# Mutational analysis of a minibinder against a Flavobacterium protein

The target was a T9SS type A sorting domain-containing protein from Flavobacterium.

Target sequence, possibly a single domain: MNRTQVNTNFYTIYPNPSNNIVNIDLKDQENQPEKRATITGELFDMMGQSKSKVEISNNKATFSVRGLNKGIYVLKIHINDKVESHQIAVE

Starting binder sequence: SEYERDLAWILSFTIRMARRALEKAGGSADAEVSKEDVIRMLRELLRKMKKNGGNEWFYDMYKELLDRLLN

The two are predicted to dock like this:
Amino acid sequence: MNRTQVNTNFYTIYPNPSNNIVNIDLKDQENQPEKRATITGELFDMMGQSKSKVEISNNKATFSVRGLNKGIYVLKIHINDKVESHQIAVE
Amino acid sequence: SEYERDLAWILSFTIRMARRALEKAGGSADAEVSKEDVIRMLRELLRKMKKNGGNEWFYDMYKELLDRLLN
Repeated sequence: MNRTQVNTNFYTIYPNPSNNIVNIDLKDQENQPEKRATITGELFDMMGQSKSKVEISNNKATFSVRGLNKGIYVLKIHINDKVESHQIAVE
Repeated sequence: SEYERDLAWILSFTIRMARRALEKAGGSADAEVSKEDVIRMLRELLRKMKKNGGNEWFYDMYKELLDRLLN
């Protein structure tokens, strides 16, 4: 199945690195996904094990990395059938 | 293609993991990650996933990267 990769990310992720809370926010008010899109985030470790799932509502979400091993993780944000990916360092 | 873009992204992720591994082993943060460092990281990840399980998409991406680096 062919999927369209987002050429520019819609969201900014902070703080990065994080030792507690990670925020997902809209990067640019003039560049938003469609209003009715189903938008979810899922955090994976380097083995691809899911560590957290969050629903992104009103272009905002928050999740905790407290208790996760230090390392680099992948946050995949699904915007309907499109995906944007972010690398997050946990300290 | 989307697949090639994903492979490139996963390569950058793997390089970052390899760099952190070098830093943890007492290396300089400025040390360049070699092709051999990336191969070593990929072999370790694939070995761990075979033993303990792991996400199929990540496994496939790591496997393809390793194959390309060895050939």

All structures and binding effects were computed rather than measured.

## Y62N

Y62, in binder helix 3, formed a hydrogen bond to the backbone of target M46. With Y62N, predicted affinity fell far below that of the starting design. The mutant could not be placed confidently on the target, and asparagine was probably too short to reach the M46 backbone.

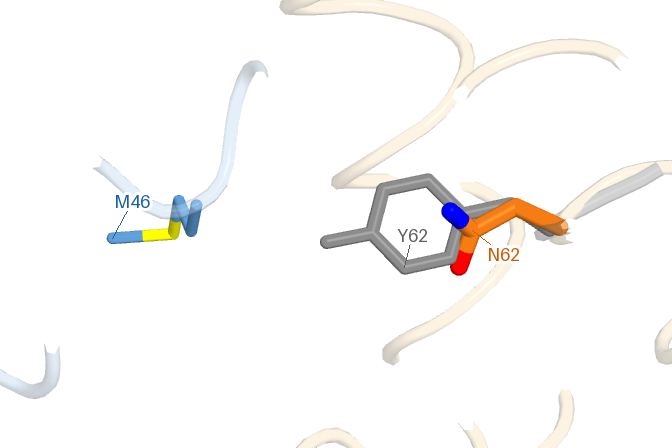
Y62N overlaid on the earlier pose, with the old side chain in gray, the new one in orange and target M46 in blue. Here and below, any dashes link polar atoms that lie close in one sampled model; the description keeps to bonds found in a majority of the models.

## Y62L

Y62L replaced the same hydrogen-bonding tyrosine with leucine. Predicted binding deteriorated sharply, and no reliable pose emerged. Leucine has neither the ring nor the hydroxyl, suggesting that hydrophobicity alone was insufficient here.

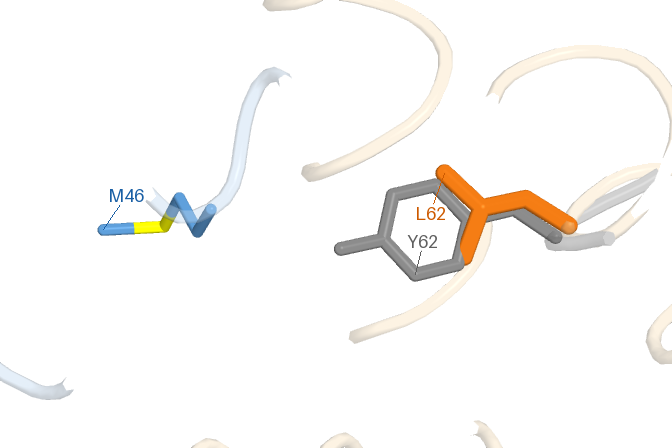
Y62L overlaid on the earlier pose, beside target M46.

## F13Q and K48V

F13 in binder helix 1 rested against target M46, I72, V74 and Q87, while K48 in helix 2 lay against target M47. Together, F13Q and K48V greatly lowered predicted affinity and left the pose uncertain. Glutamine may have suited the largely nonpolar patch poorly, but neither mutation was tested alone.

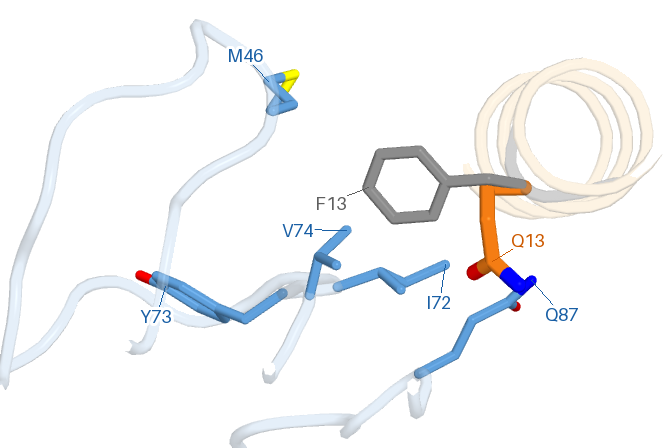
F13Q overlaid on the earlier pose, with target M46, I72, V74 and Q87.

## F58Y and Y62H

In binder helix 3, F58 contacted target F44, G48 and V74, and Y62 bonded to the target M46 backbone. The mutant with F58Y and Y62H was predicted to bind far more weakly than the best design so far. It had no dependable pose. A hydroxyl in a nonpolar site, the shorter reach of histidine, or both could have been responsible.

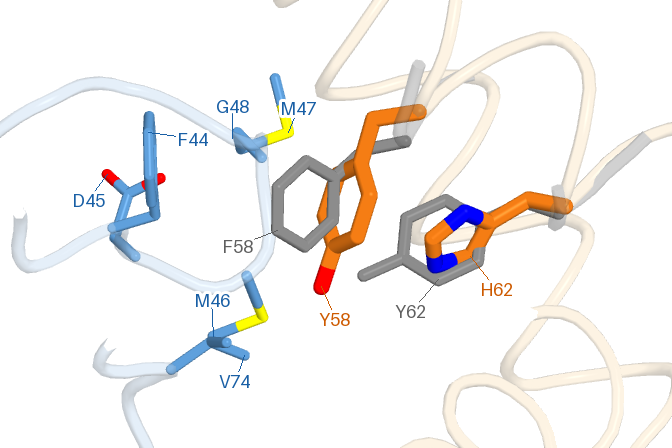
F58Y and Y62H overlaid on the earlier pose, with target F44, M46, G48 and V74.

## R16Q

R16 in binder helix 1 lay against target I72 and hydrogen-bonded to target Q87. Predicted affinity declined with R16Q, and the new contacts could not be assigned. Glutamine can form hydrogen bonds but may have been too short to serve both partners.

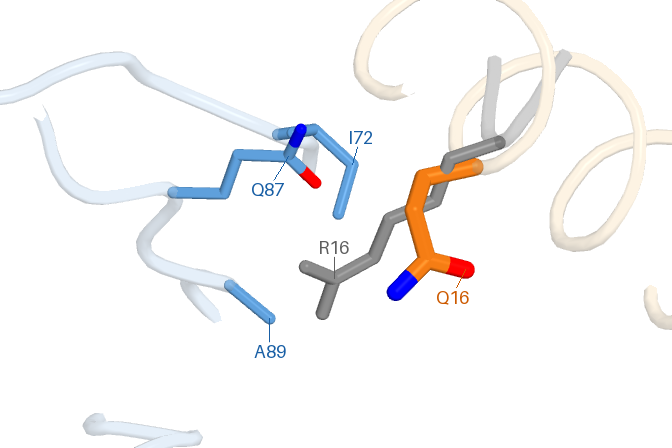
R16Q with target I72, Q87 and A89.

## M17F

M17, also in binder helix 1, contacted target M46. With M17F, modelled binding worsened greatly and no convincing pose was found. The rigid ring possibly did not fit a space that accommodated flexible methionine.

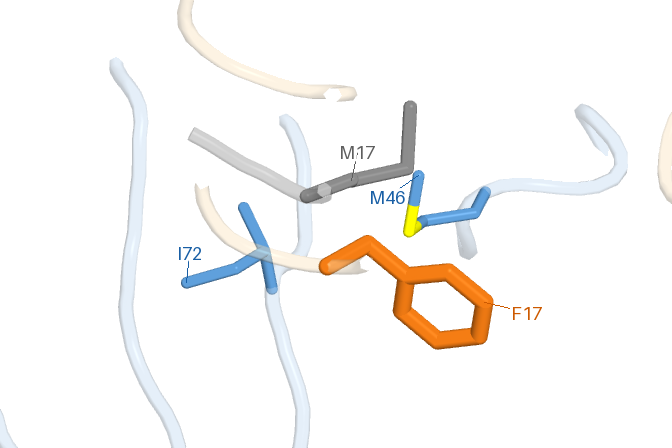
M17F with target M46 and I72.

## E2H and N52R

E2 in binder helix 1 had no persistent target contact, and N52 in helix 2 only grazed target M47. E2H and N52R together raised predicted affinity, and both were carried forward.

In a shifted pose, H2 lightly touched target T8 and R52 brushed target Q49. Binder N55 gained packing against target F44, as did binder F58 against target M46. Binder R5 lost its hydrogen bond to target N7, and binder W9 and F13 lost packing against target H86 and I72, respectively. The benefit may have come from this resettling, although neither mutation could be credited alone.

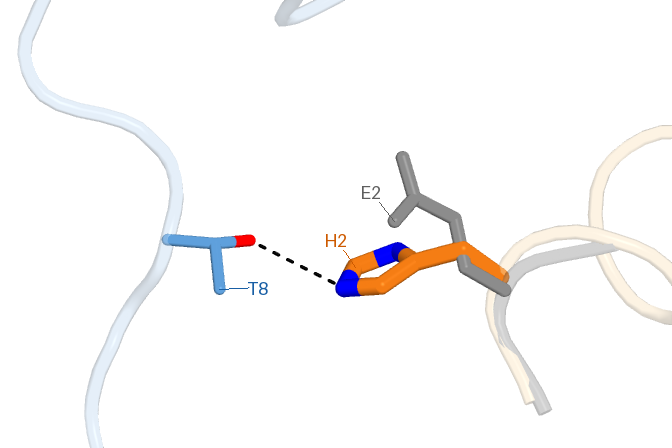
E2H near target T8, with the previous binder overlaid on the new pose.

## Y62N with H2 and R52 in place

Binder Y62 still bonded to the target M46 backbone in the updated design. The Y62N mutant was predicted to be a much weaker binder than the best design so far. Its pose was unresolved, again consistent with a need for the reach of tyrosine.

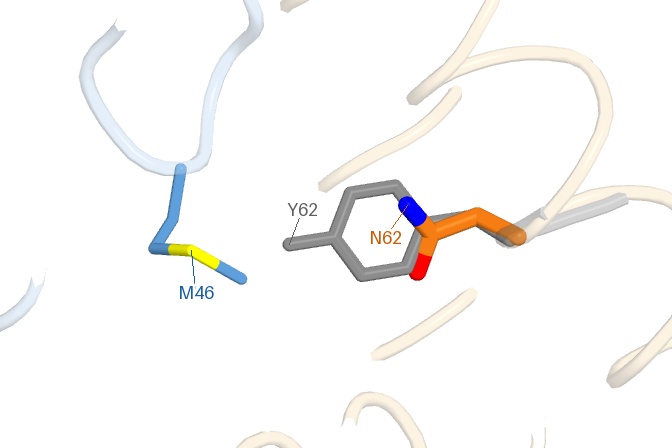
Y62N overlaid on the earlier pose, beside target M46.

## I10T and M49N

I10 in binder helix 1 made marginal contact with target M46, and M49 in helix 2 packed against target M47. Predicted affinity dropped steeply with I10T and M49N, and no pose was trustworthy. Both mutations added polarity near the two target methionines, so either may have eroded their hydrophobic surroundings.

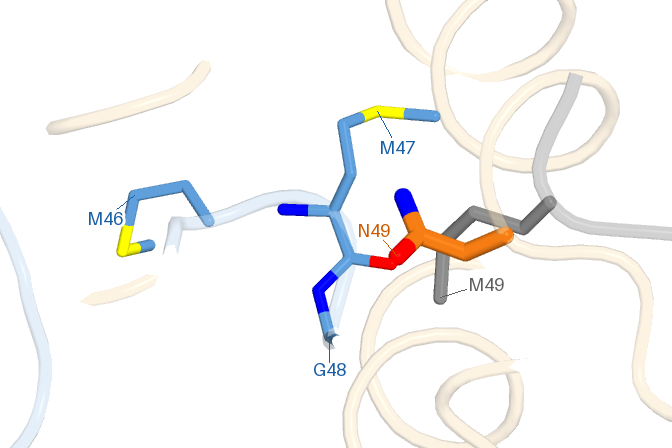
M49N overlaid on the earlier pose, with target M46, M47 and G48.

## G53L

G53, in the loop between binder helices 2 and 3, hydrogen-bonded through its backbone to target Q49. Computed binding deteriorated severely with G53L, leaving no clear pose. Glycine permits backbone angles unfavorable to leucine, and the loop may have depended on them.

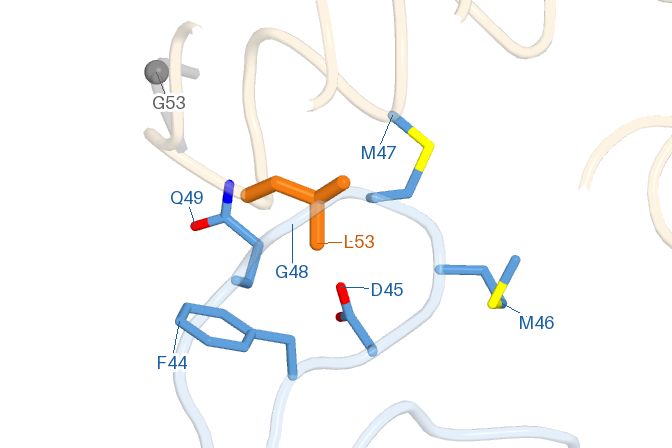
G53L overlaid on the earlier pose, with target F44 through Q49.

## G54R

The next binder loop residue, G54, skimmed target G48 and Q49. G54R lowered predicted affinity by a wide margin. The pose shifted and R54 made a backbone hydrogen bond to target K76, but the backbone bonds from binder G53 to target Q49 and from binder N55 to target G48 disappeared. The new bond apparently did not compensate for the disturbed loop.

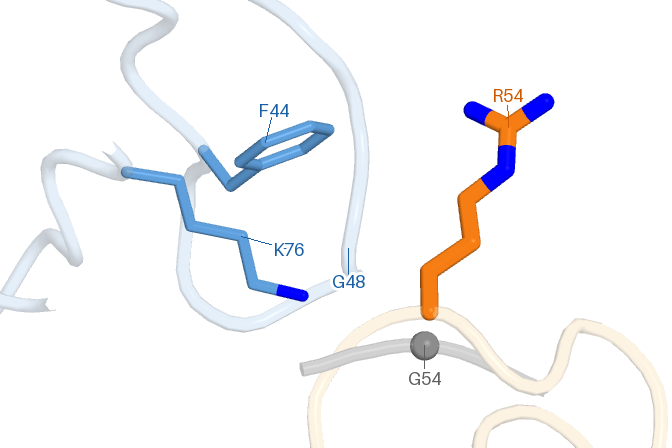
G54R with target F44, G48 and K76, the previous binder overlaid on the new pose.

## W9D and N55P

W9 in binder helix 1 covered target M46, V74 and Q87. Binder loop residue N55 lay against target F44 and G48 and shared a backbone-to-backbone hydrogen bond with the latter. The mutant with W9D and N55P was expected to bind far more weakly than the best design so far, and its placement was uncertain. Aspartate brings charge to a mostly nonpolar surface, and proline restricts the backbone and lacks an amide hydrogen, so either could have contributed.

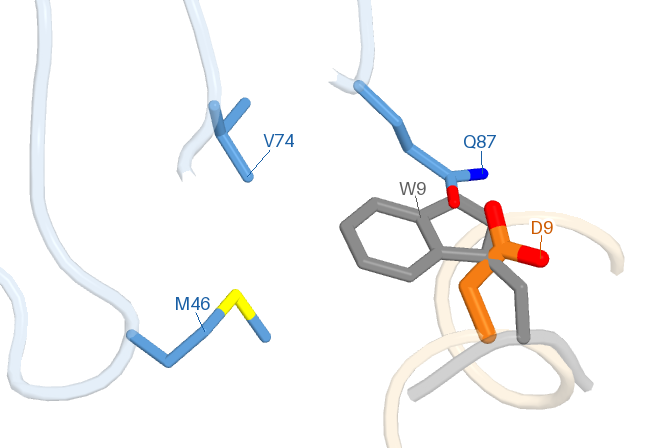
W9D overlaid on the earlier pose, with target M46, V74 and Q87.

## V38I

V38 in binder helix 2 made no lasting contact with the target. With V38I, predicted affinity improved over the best design so far, and the mutation was kept. I38 had no stable target contact either, so contacts did not explain the gain. The extra methylene may have improved packing within the binder.

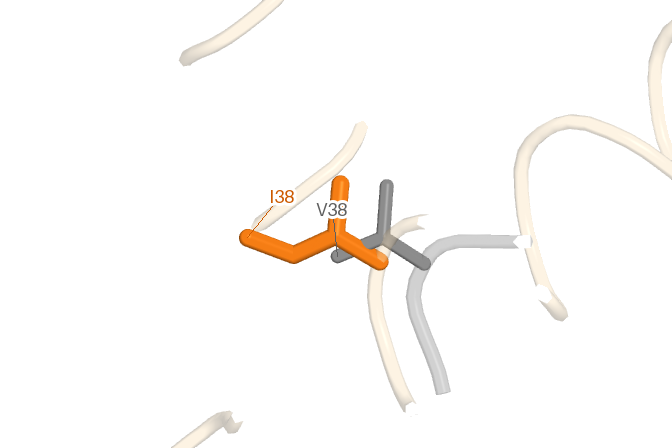
V38I, with no target residue close enough to be drawn.

## H2E

In the best design so far, binder H2 packed against target N7 and hydrogen-bonded to its backbone. H2E restored the starting residue, and predicted binding worsened greatly.

E2 held no steady contact and the pose moved. Binder F13 gained packing against target I72, V74 and Q87, while binder L45, R52 and F58 lost theirs against target M47, Q49 and M46, respectively. This single reversal suggested that histidine helped set the orientation of the binder, at least alongside I38 and R52.

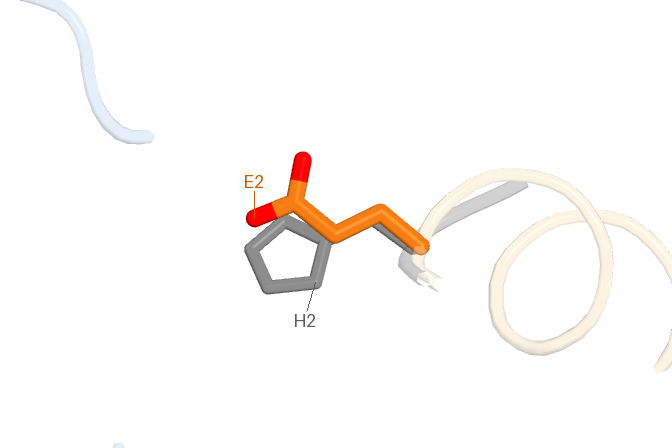
H2E, with the previous binder overlaid on the new pose and no target residue near enough to be drawn.

## H2E and W9N

Binder H2 engaged target N7, while binder W9 spanned target M46, I72, V74 and Q87. Combining H2E with W9N sharply reduced predicted affinity. E2 only grazed target N9 and S85, and the new binder asparagine hydrogen-bonded to target Q87 without replacing the packing of the ring. That loss plausibly mattered, but H2E alone had already caused a large decline.

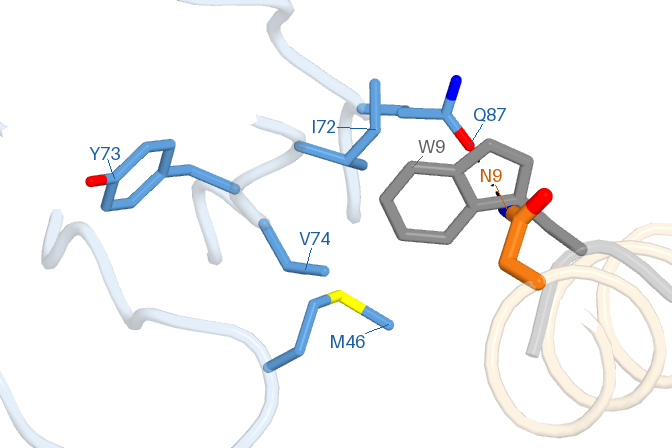
W9N with target M46, I72, V74 and Q87.

## D6H and Y62W

D6 in binder helix 1 lightly contacted target S85, and binder Y62 retained its bond to the target M46 backbone. The mutant with D6H and Y62W was predicted to be far weaker than the best design so far and had no well-defined pose. Bulkier tryptophan may have failed to reproduce the tyrosine bond, although an effect of D6H could not be excluded.

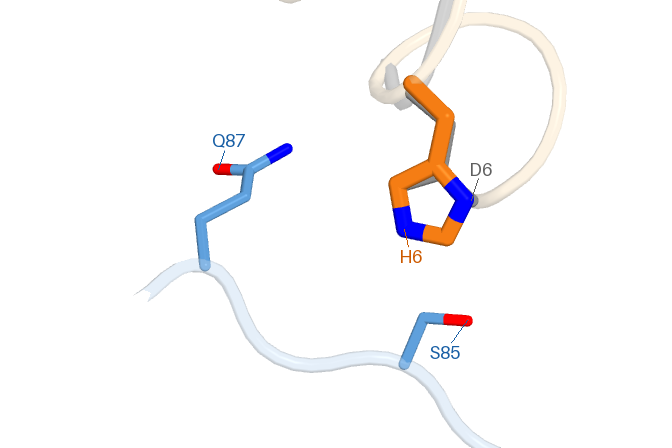
D6H overlaid on the earlier pose, with target S85 and Q87.

## Final design: E2H, V38I and N52R

The best design overall carried E2H, V38I and N52R. It had a confidently modelled interface and was predicted to bind far better than the start.

Final sequence: SHYERDLAWILSFTIRMARRALEKAGGSADAEVSKEDIIRMLRELLRKMKKRGGNEWFYDMYKELLDRLLN

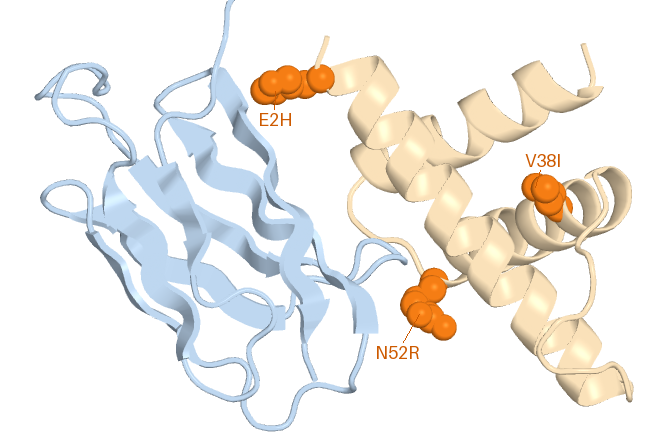
The final complex, with the target in pale blue, the binder in pale orange and side chains that differ from the start as orange spheres.

The predictions favored a binder that surrounded target loop residues M46 and M47, and the nearby strand residues F44, I72 and V74, with nonpolar side chains. Binder W9, F13 and F58 supplied aromatic rings around target M46, binder L45 and M49 supplied aliphatic packing against target M47, and binder W57 lay against target K76.

They also favored specific polar anchors: tyrosine at binder position 62 for the target M46 backbone, histidine at position 2 for target N7, and a G53–G54–N55 loop whose backbone bonded to target G48 and Q49. Binder R52 packed against target Q49 but was never tested alone. Isoleucine was preferred to valine at position 38, and binder R16 and M17 outperformed their replacements in the starting design, although none of the three was among the final contacts.

The predictions argued against replacing binder Y62, putting large side chains on the loop glycines and returning to glutamate at position 2. Polar substitutions at the hydrophobic contacts were also disfavored, though that evidence came only from double mutants.